A binder for this site on translation initiation factor 1A faces a mixed chemical problem: an exposed tryptophan sits among arginines and lysines, with a nonpolar patch and acidic side chains nearby.

Target sequence: MRGQQTPPQQPTRVRTPRENENEVLGVIEQMLGASRVRVRCMDGKLRMGRIPGKLKRKIWVREDDVVIVTPWEVQSDEKCDVIWRYTKGQVDWLNRKGYLDFMR

Starting 64-residue, two-helix minibinder: QREYSRRDLRFLREFNRFMDEADRFRDRYQNEPPTPEISRTYDRYNRQYERMSQRYYRIKQKYQ

All structures and binding effects here come from computation, not experiment. Each mutant is made from the template, the best design so far, and its mutations are dropped unless stated otherwise. Mutated residues are always the binder's.

## Mutant 1: P34->E and Q64->R

Loop residue P34 has no steady contact, and terminal Q64 grazes target Q30 and E63. With these mutations, predicted affinity rises sharply. E34 forms salt bridges with target R57 and K58, while R64 pairs with target E63. Complementary charge probably helps, though neither mutation is tested alone. Both are carried forward.

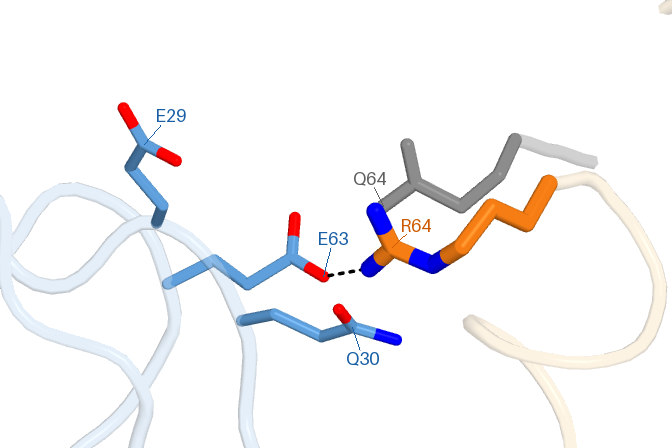
Q64->R beside target E29, Q30 and E63, with the old side chain gray, the new one orange and target residues blue. Here and below, any dashes link polar atoms that lie close in one sampled model; a bond that most other predictions lack is treated as absent in the text.

## Mutant 2: F15->M and Y56->I

F15 in helix 1 and Y56 in helix 2 rest against target R62; Y56 also meets target M31 and the E63 backbone. The pair seems highly unfavorable to modelled binding. Both replacements only brush target M31, suggesting that flat rings cover the arginine better.

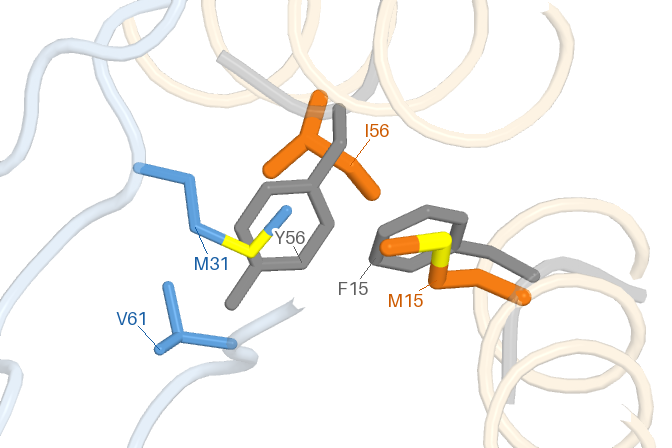
Y56->I and F15->M near target M31 and V61, with the old binder laid onto the new pose.

## Mutant 3: D20->T and R26->E

In helix 1, D20 grazes target R62, and R26 hydrogen-bonds to the backbone of target R85 despite their like charges. In this model, the mutations appear to leave the binder worse at binding. E26 gains a salt bridge to target R85, but the pose shifts and E34 loses target K58, perhaps offsetting that gain.

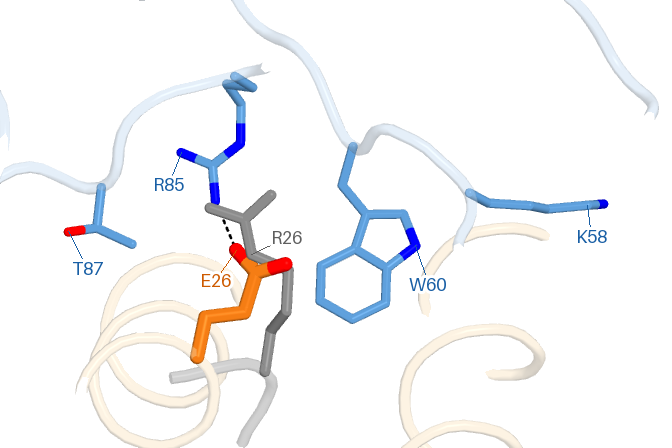
R26->E with target K58, W60, R85 and T87.

## Mutant 4: F15->N and S39->A

F15 lies against target R62, while S39 in helix 2 hydrogen-bonds to target R57. This mutant is predicted to be a much weaker binder than the template. N15 hydrogen-bonds to target R62, but A39 scarcely reaches target R57. The new bond apparently cannot replace the lost ring and hydroxyl.

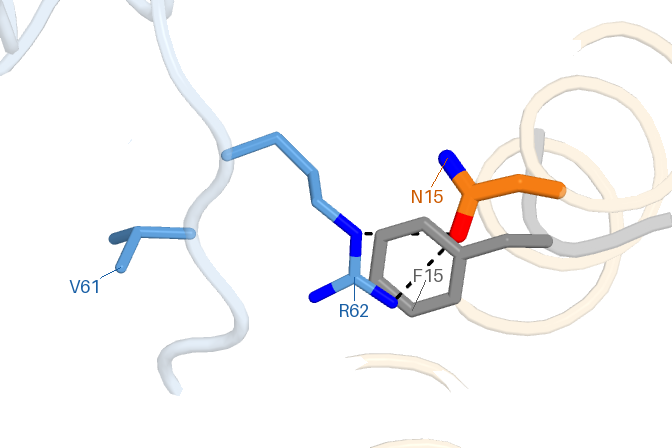
F15->N beside target V61 and R62.

## Mutant 5: D23->W and R26->I

In helix 1, D23 pairs with target R85 and touches target T87, while R26 bonds to that arginine's backbone. The mutant performs far worse than the template in prediction. Both new side chains reach target W60, but the salt bridge and backbone bond disappear. Added nonpolar contact seems a poor exchange for them.

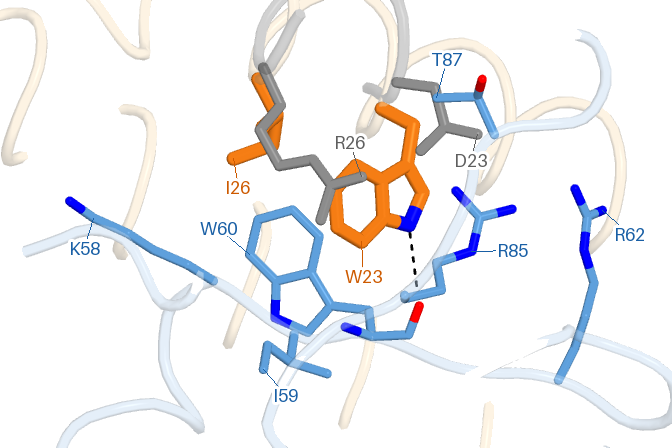
D23->W and R26->I with target I59, W60, R85 and their neighbors.

## Mutant 6: R24->Y and Q61->T

R24 in helix 1 has no steady partner, and Q61 in helix 2 skims target Q30. Together the mutations probably impair binding, as modelled. Neither new residue holds a target contact, so the contacts leave this result unexplained.

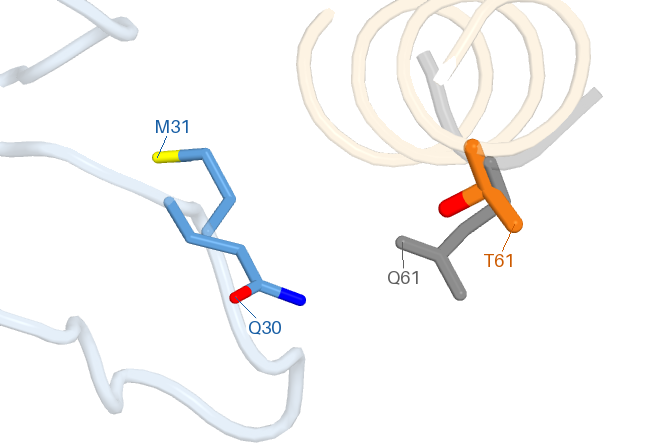
Q61->T near target Q30 and M31.

## Mutant 7: M19->A and Y56->H

M19 in helix 1 spans target W60, V61 and R62; Y56 meets target M31, R62 and E63. With these mutations, computed affinity falls. A19 retains only target R62, while H56 loses that arginine and the bond to the target E63 backbone. Smaller side chains probably leave the surface less well covered.

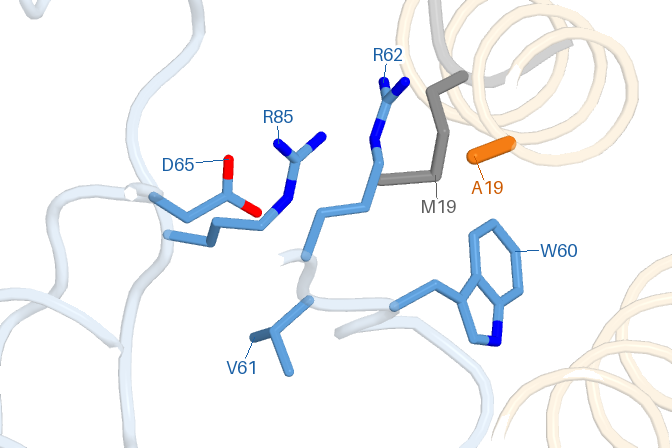
M19->A facing target W60, V61 and R62.

## Mutant 8: F15->I and Y45->H

F15 leans on target R62, and Y45 in helix 2 on target W60. Placed in the template, the pair seems unfavorable to predicted binding. I15 has no steady contact, whereas H45 still meets the tryptophan. Either the missing phenyl ring or the smaller, more polar histidine could be responsible.

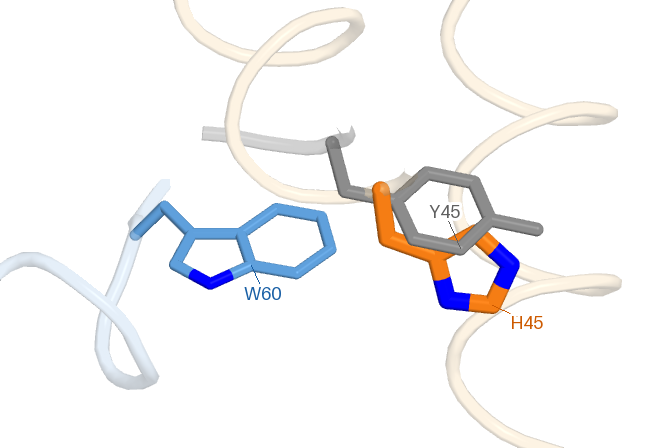
Y45->H beside target W60.

## Mutant 9: M19->S and Y42->F

M19 covers target W60, V61 and R62, and Y42 in helix 2 lies along target R57, K58 and W60. In this model, the mutant appears worse at binding. F42 keeps the tyrosine's partners, but S19 reaches only target R62, making lost bulk at 19 the likelier cause.

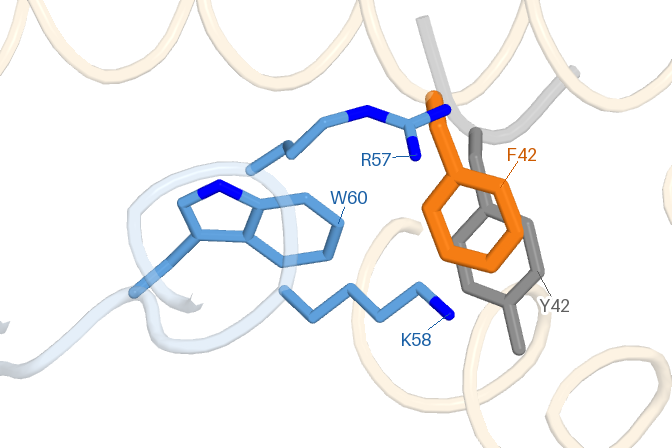
Y42->F with target R57, K58 and W60.

## Mutant 10: M19->F and R26->N

M19 sits over target W60, V61 and R62, while R26 bonds to the backbone of target R85. This mutant is predicted to be a much stronger binder than the template. F19 keeps methionine's partners and adds target R85; N26 makes only glancing contact. Binder F18 now meets target W60, and binder D27 bonds to target T87. Fuller packing and reduced charge repulsion may both contribute. Both mutations join the template.

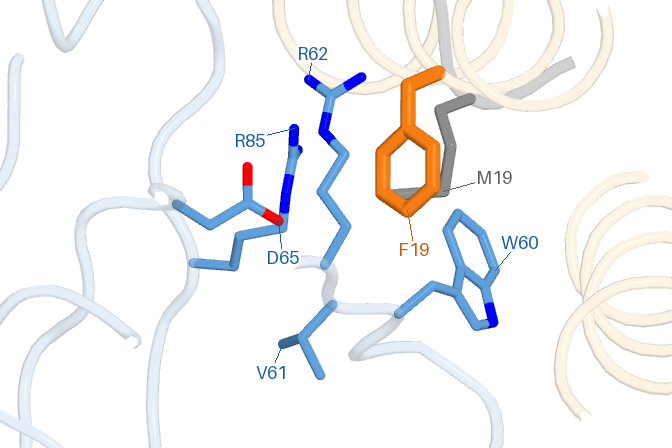
M19->F among target W60, V61, R62 and R85.

## Mutant 11: N16->Q and Y49->L

N16 in helix 1 hydrogen-bonds to target R62. Y49 in helix 2 touches target W60 and bonds to the V61 backbone. The mutant performs far worse than the template in prediction. No reliable bound arrangement emerges, so disruption of those bonds is only a guess.

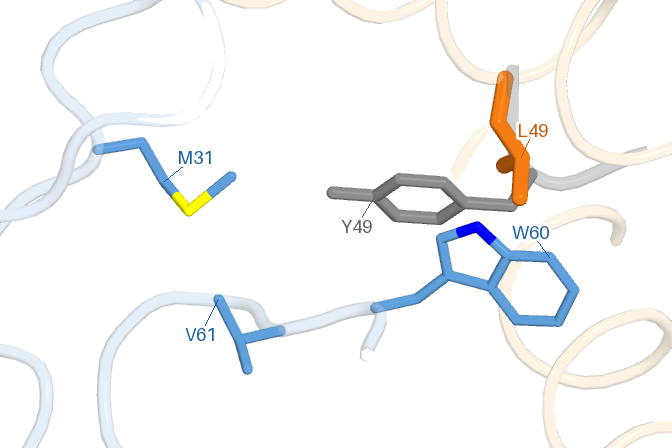
Y49->L near target M31, W60 and V61.

## Mutant 12: F19->M and D27->N

F19 contacts target W60, V61, R62 and R85, and D27 in helix 1 bonds to target T87. The pair is expected to impair binding severely. M19 loses the reach to target R85, and N27 loses the hydrogen bond. This fits a preference for phenylalanine, though the effects are not separated.

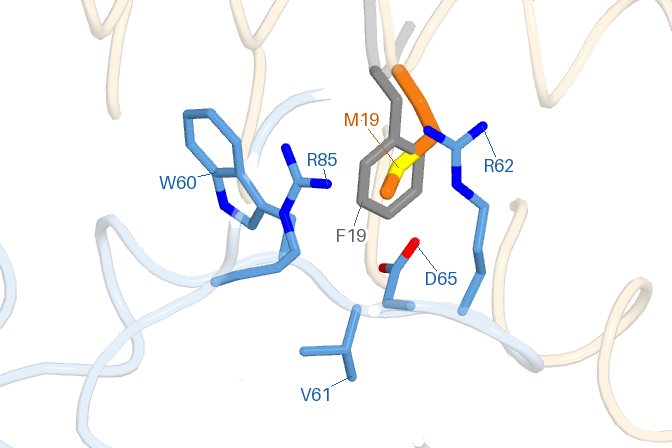
F19->M among target W60, V61, R62 and R85.

## Mutant 13: F19->E and A22->S

F19 and its helix 1 neighbor A22 both touch target W60. With these mutations, predicted affinity falls steeply. S22 keeps that contact, while E19 gives it up, pairing with target R62 close to acidic target D65. Lost packing and repulsion probably outweigh the salt bridge.

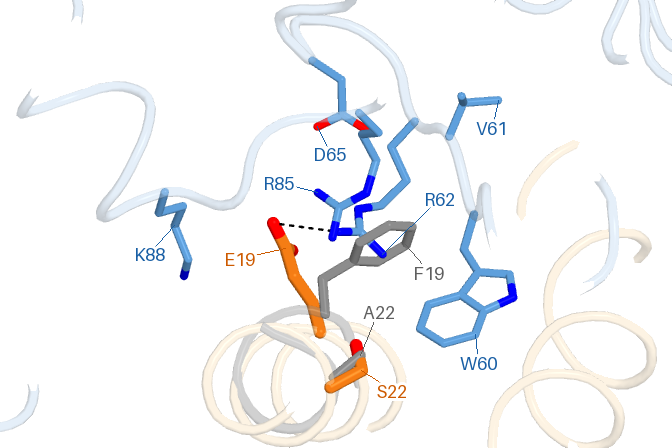
F19->E and A22->S with target W60, R62, D65 and their neighbors.

## Mutant 14: D27->S and D43->Q

D27 bonds to target T87, and D43 in helix 2 pairs with target R57. The combination seems strongly unfavorable to modelled binding. Neither replacement holds a contact, suggesting that one or both carboxylates help anchor the binder on this basic surface.

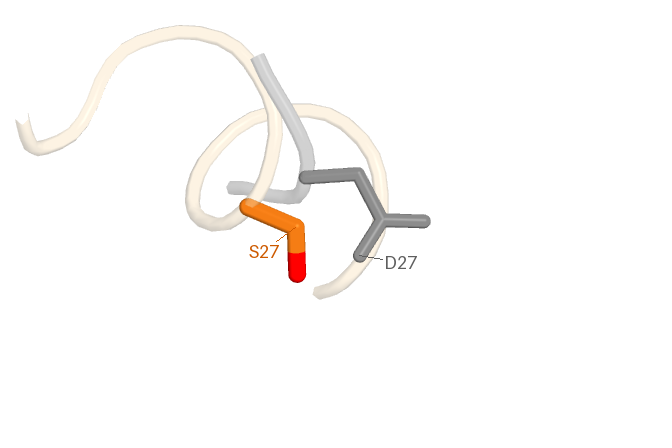
D27->S, with the old binder laid onto the new pose and no target residue close enough to draw.

## Mutant 15: E34->Q and Y57->N

E34 pairs with target R57 and K58, while Y57 in helix 2 covers target M31, L32 and G33. In this model, the mutant appears worse at binding. The pose shifts, Q34 disengages, and N57 retains only target M31, adding a backbone hydrogen bond. Lost charge and reduced coverage are both plausible causes.

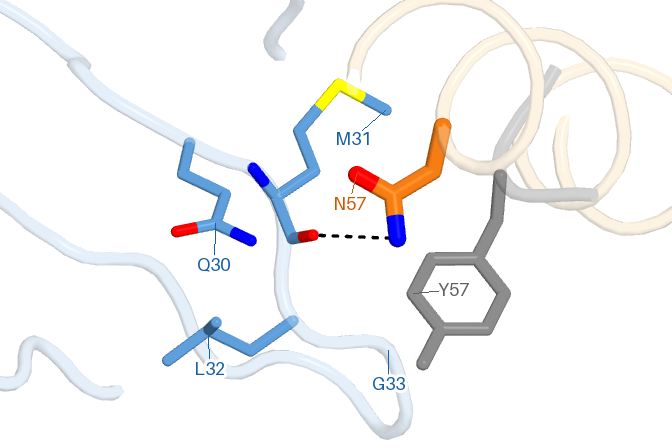
Y57->N beside target Q30, M31, L32 and G33.

## Mutant 16: Q30->W and Y45->S

The binder's loop residue Q30 touches target W84 and bonds to target Q90 and the R85 backbone; Y45 flanks target W60. This mutant is predicted to bind far more weakly than the template. Its placement is too uncertain to read contacts, although loop crowding or an uncovered target tryptophan could contribute.

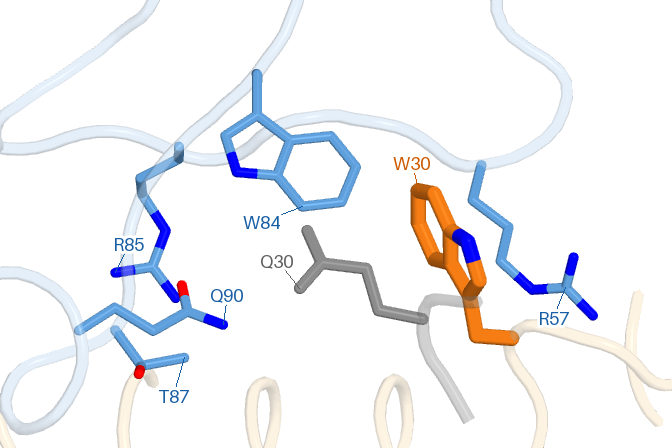
Q30->W near target W84, R85, T87 and Q90.

## Mutant 17: F18->V and Y56->Q

F18 in helix 1 rests against target W60, and Y56 meets target M31, R62 and E63. In prediction, the mutant performs far worse than the template. V18 loses contact, and Q56 keeps only target M31. Both replacements probably lack the breadth of the rings.

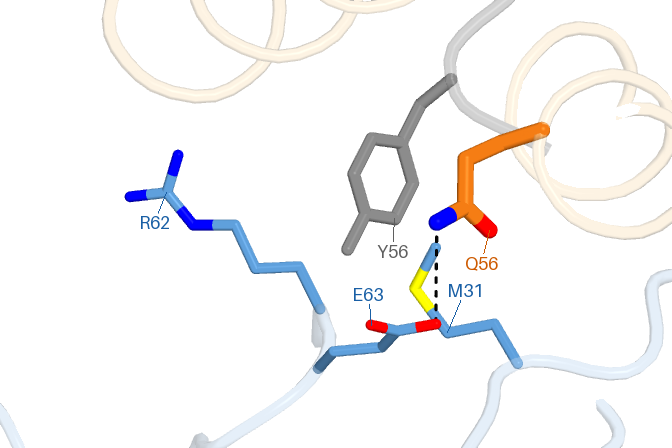
Y56->Q with target M31, R62 and E63.

## Mutant 18: Y49->L and R64->Y

Y49 engages target W60 and the V61 backbone, while R64 now only grazes target Q30. The pair is expected to impair binding greatly. In a shifted pose, Y64 meets target Q30 and R38, and L49 still touches the tryptophan but loses the backbone bond. Both mutants containing L49 fare badly, implicating the tyrosine without isolating it.

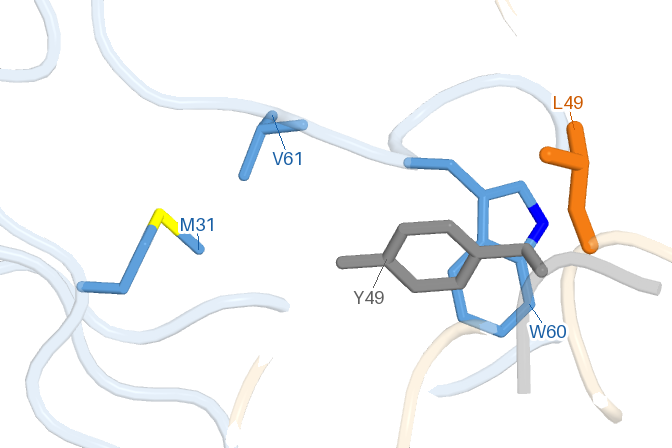
Y49->L beside target M31, W60 and V61.

## Mutant 19: N16->Y and F19->E

N16 bonds to target R62, and F19 spans target W60, V61, R62 and R85. With these mutations, computed affinity drops sharply. There is no trustworthy pose to interpret, but as in mutant 13, glutamate may be a poor substitute for nonpolar bulk.

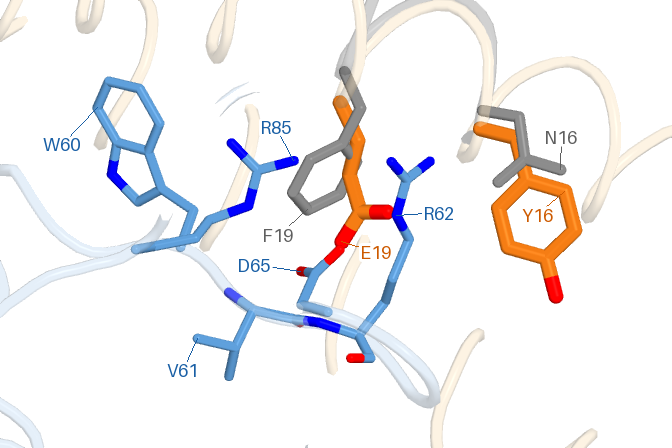
F19->E and N16->Y near target W60, V61, R62, D65 and R85, with the mutant laid onto the template's pose.

## What the predictions favor

The best design is mutant 10, which carries P34->E, Q64->R, M19->F and R26->N. It has a confidently modelled interface and is predicted to bind far better than the start.

Final sequence: QREYSRRDLRFLREFNRFFDEADRFNDRYQNEPETPEISRTYDRYNRQYERMSQRYYRIKQKYR

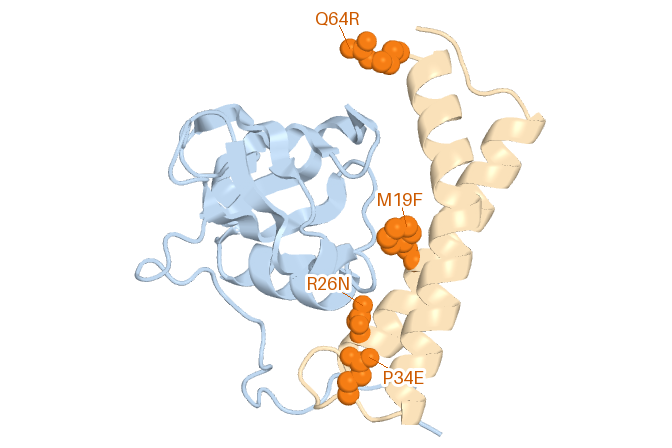
The final complex, with the target pale blue, the binder pale orange and side chains that differ from the start as orange spheres.

Because mutations come in pairs, preferences at single positions remain inferences. The predictions favor surrounding target W60 with aromatic rings at binder positions 18, 19, 42, 45 and 49, with phenylalanine at 19 and a tyrosine at 49 that also bonds to the target backbone. Binder Y56 and Y57 extend that coverage over the patch around target M31.

Around this core, they favor acids at 34 and 43 facing the target's R57 and K58 loop, and at 23 and 27 facing target R85 and T87. Neutral amides suit 16 and 30 for hydrogen bonding, and 26 in place of a positive charge. They disfavor small or charged residues at 19, shrinking the interface rings, and removing the anchoring acids, even when a new contact appears in exchange.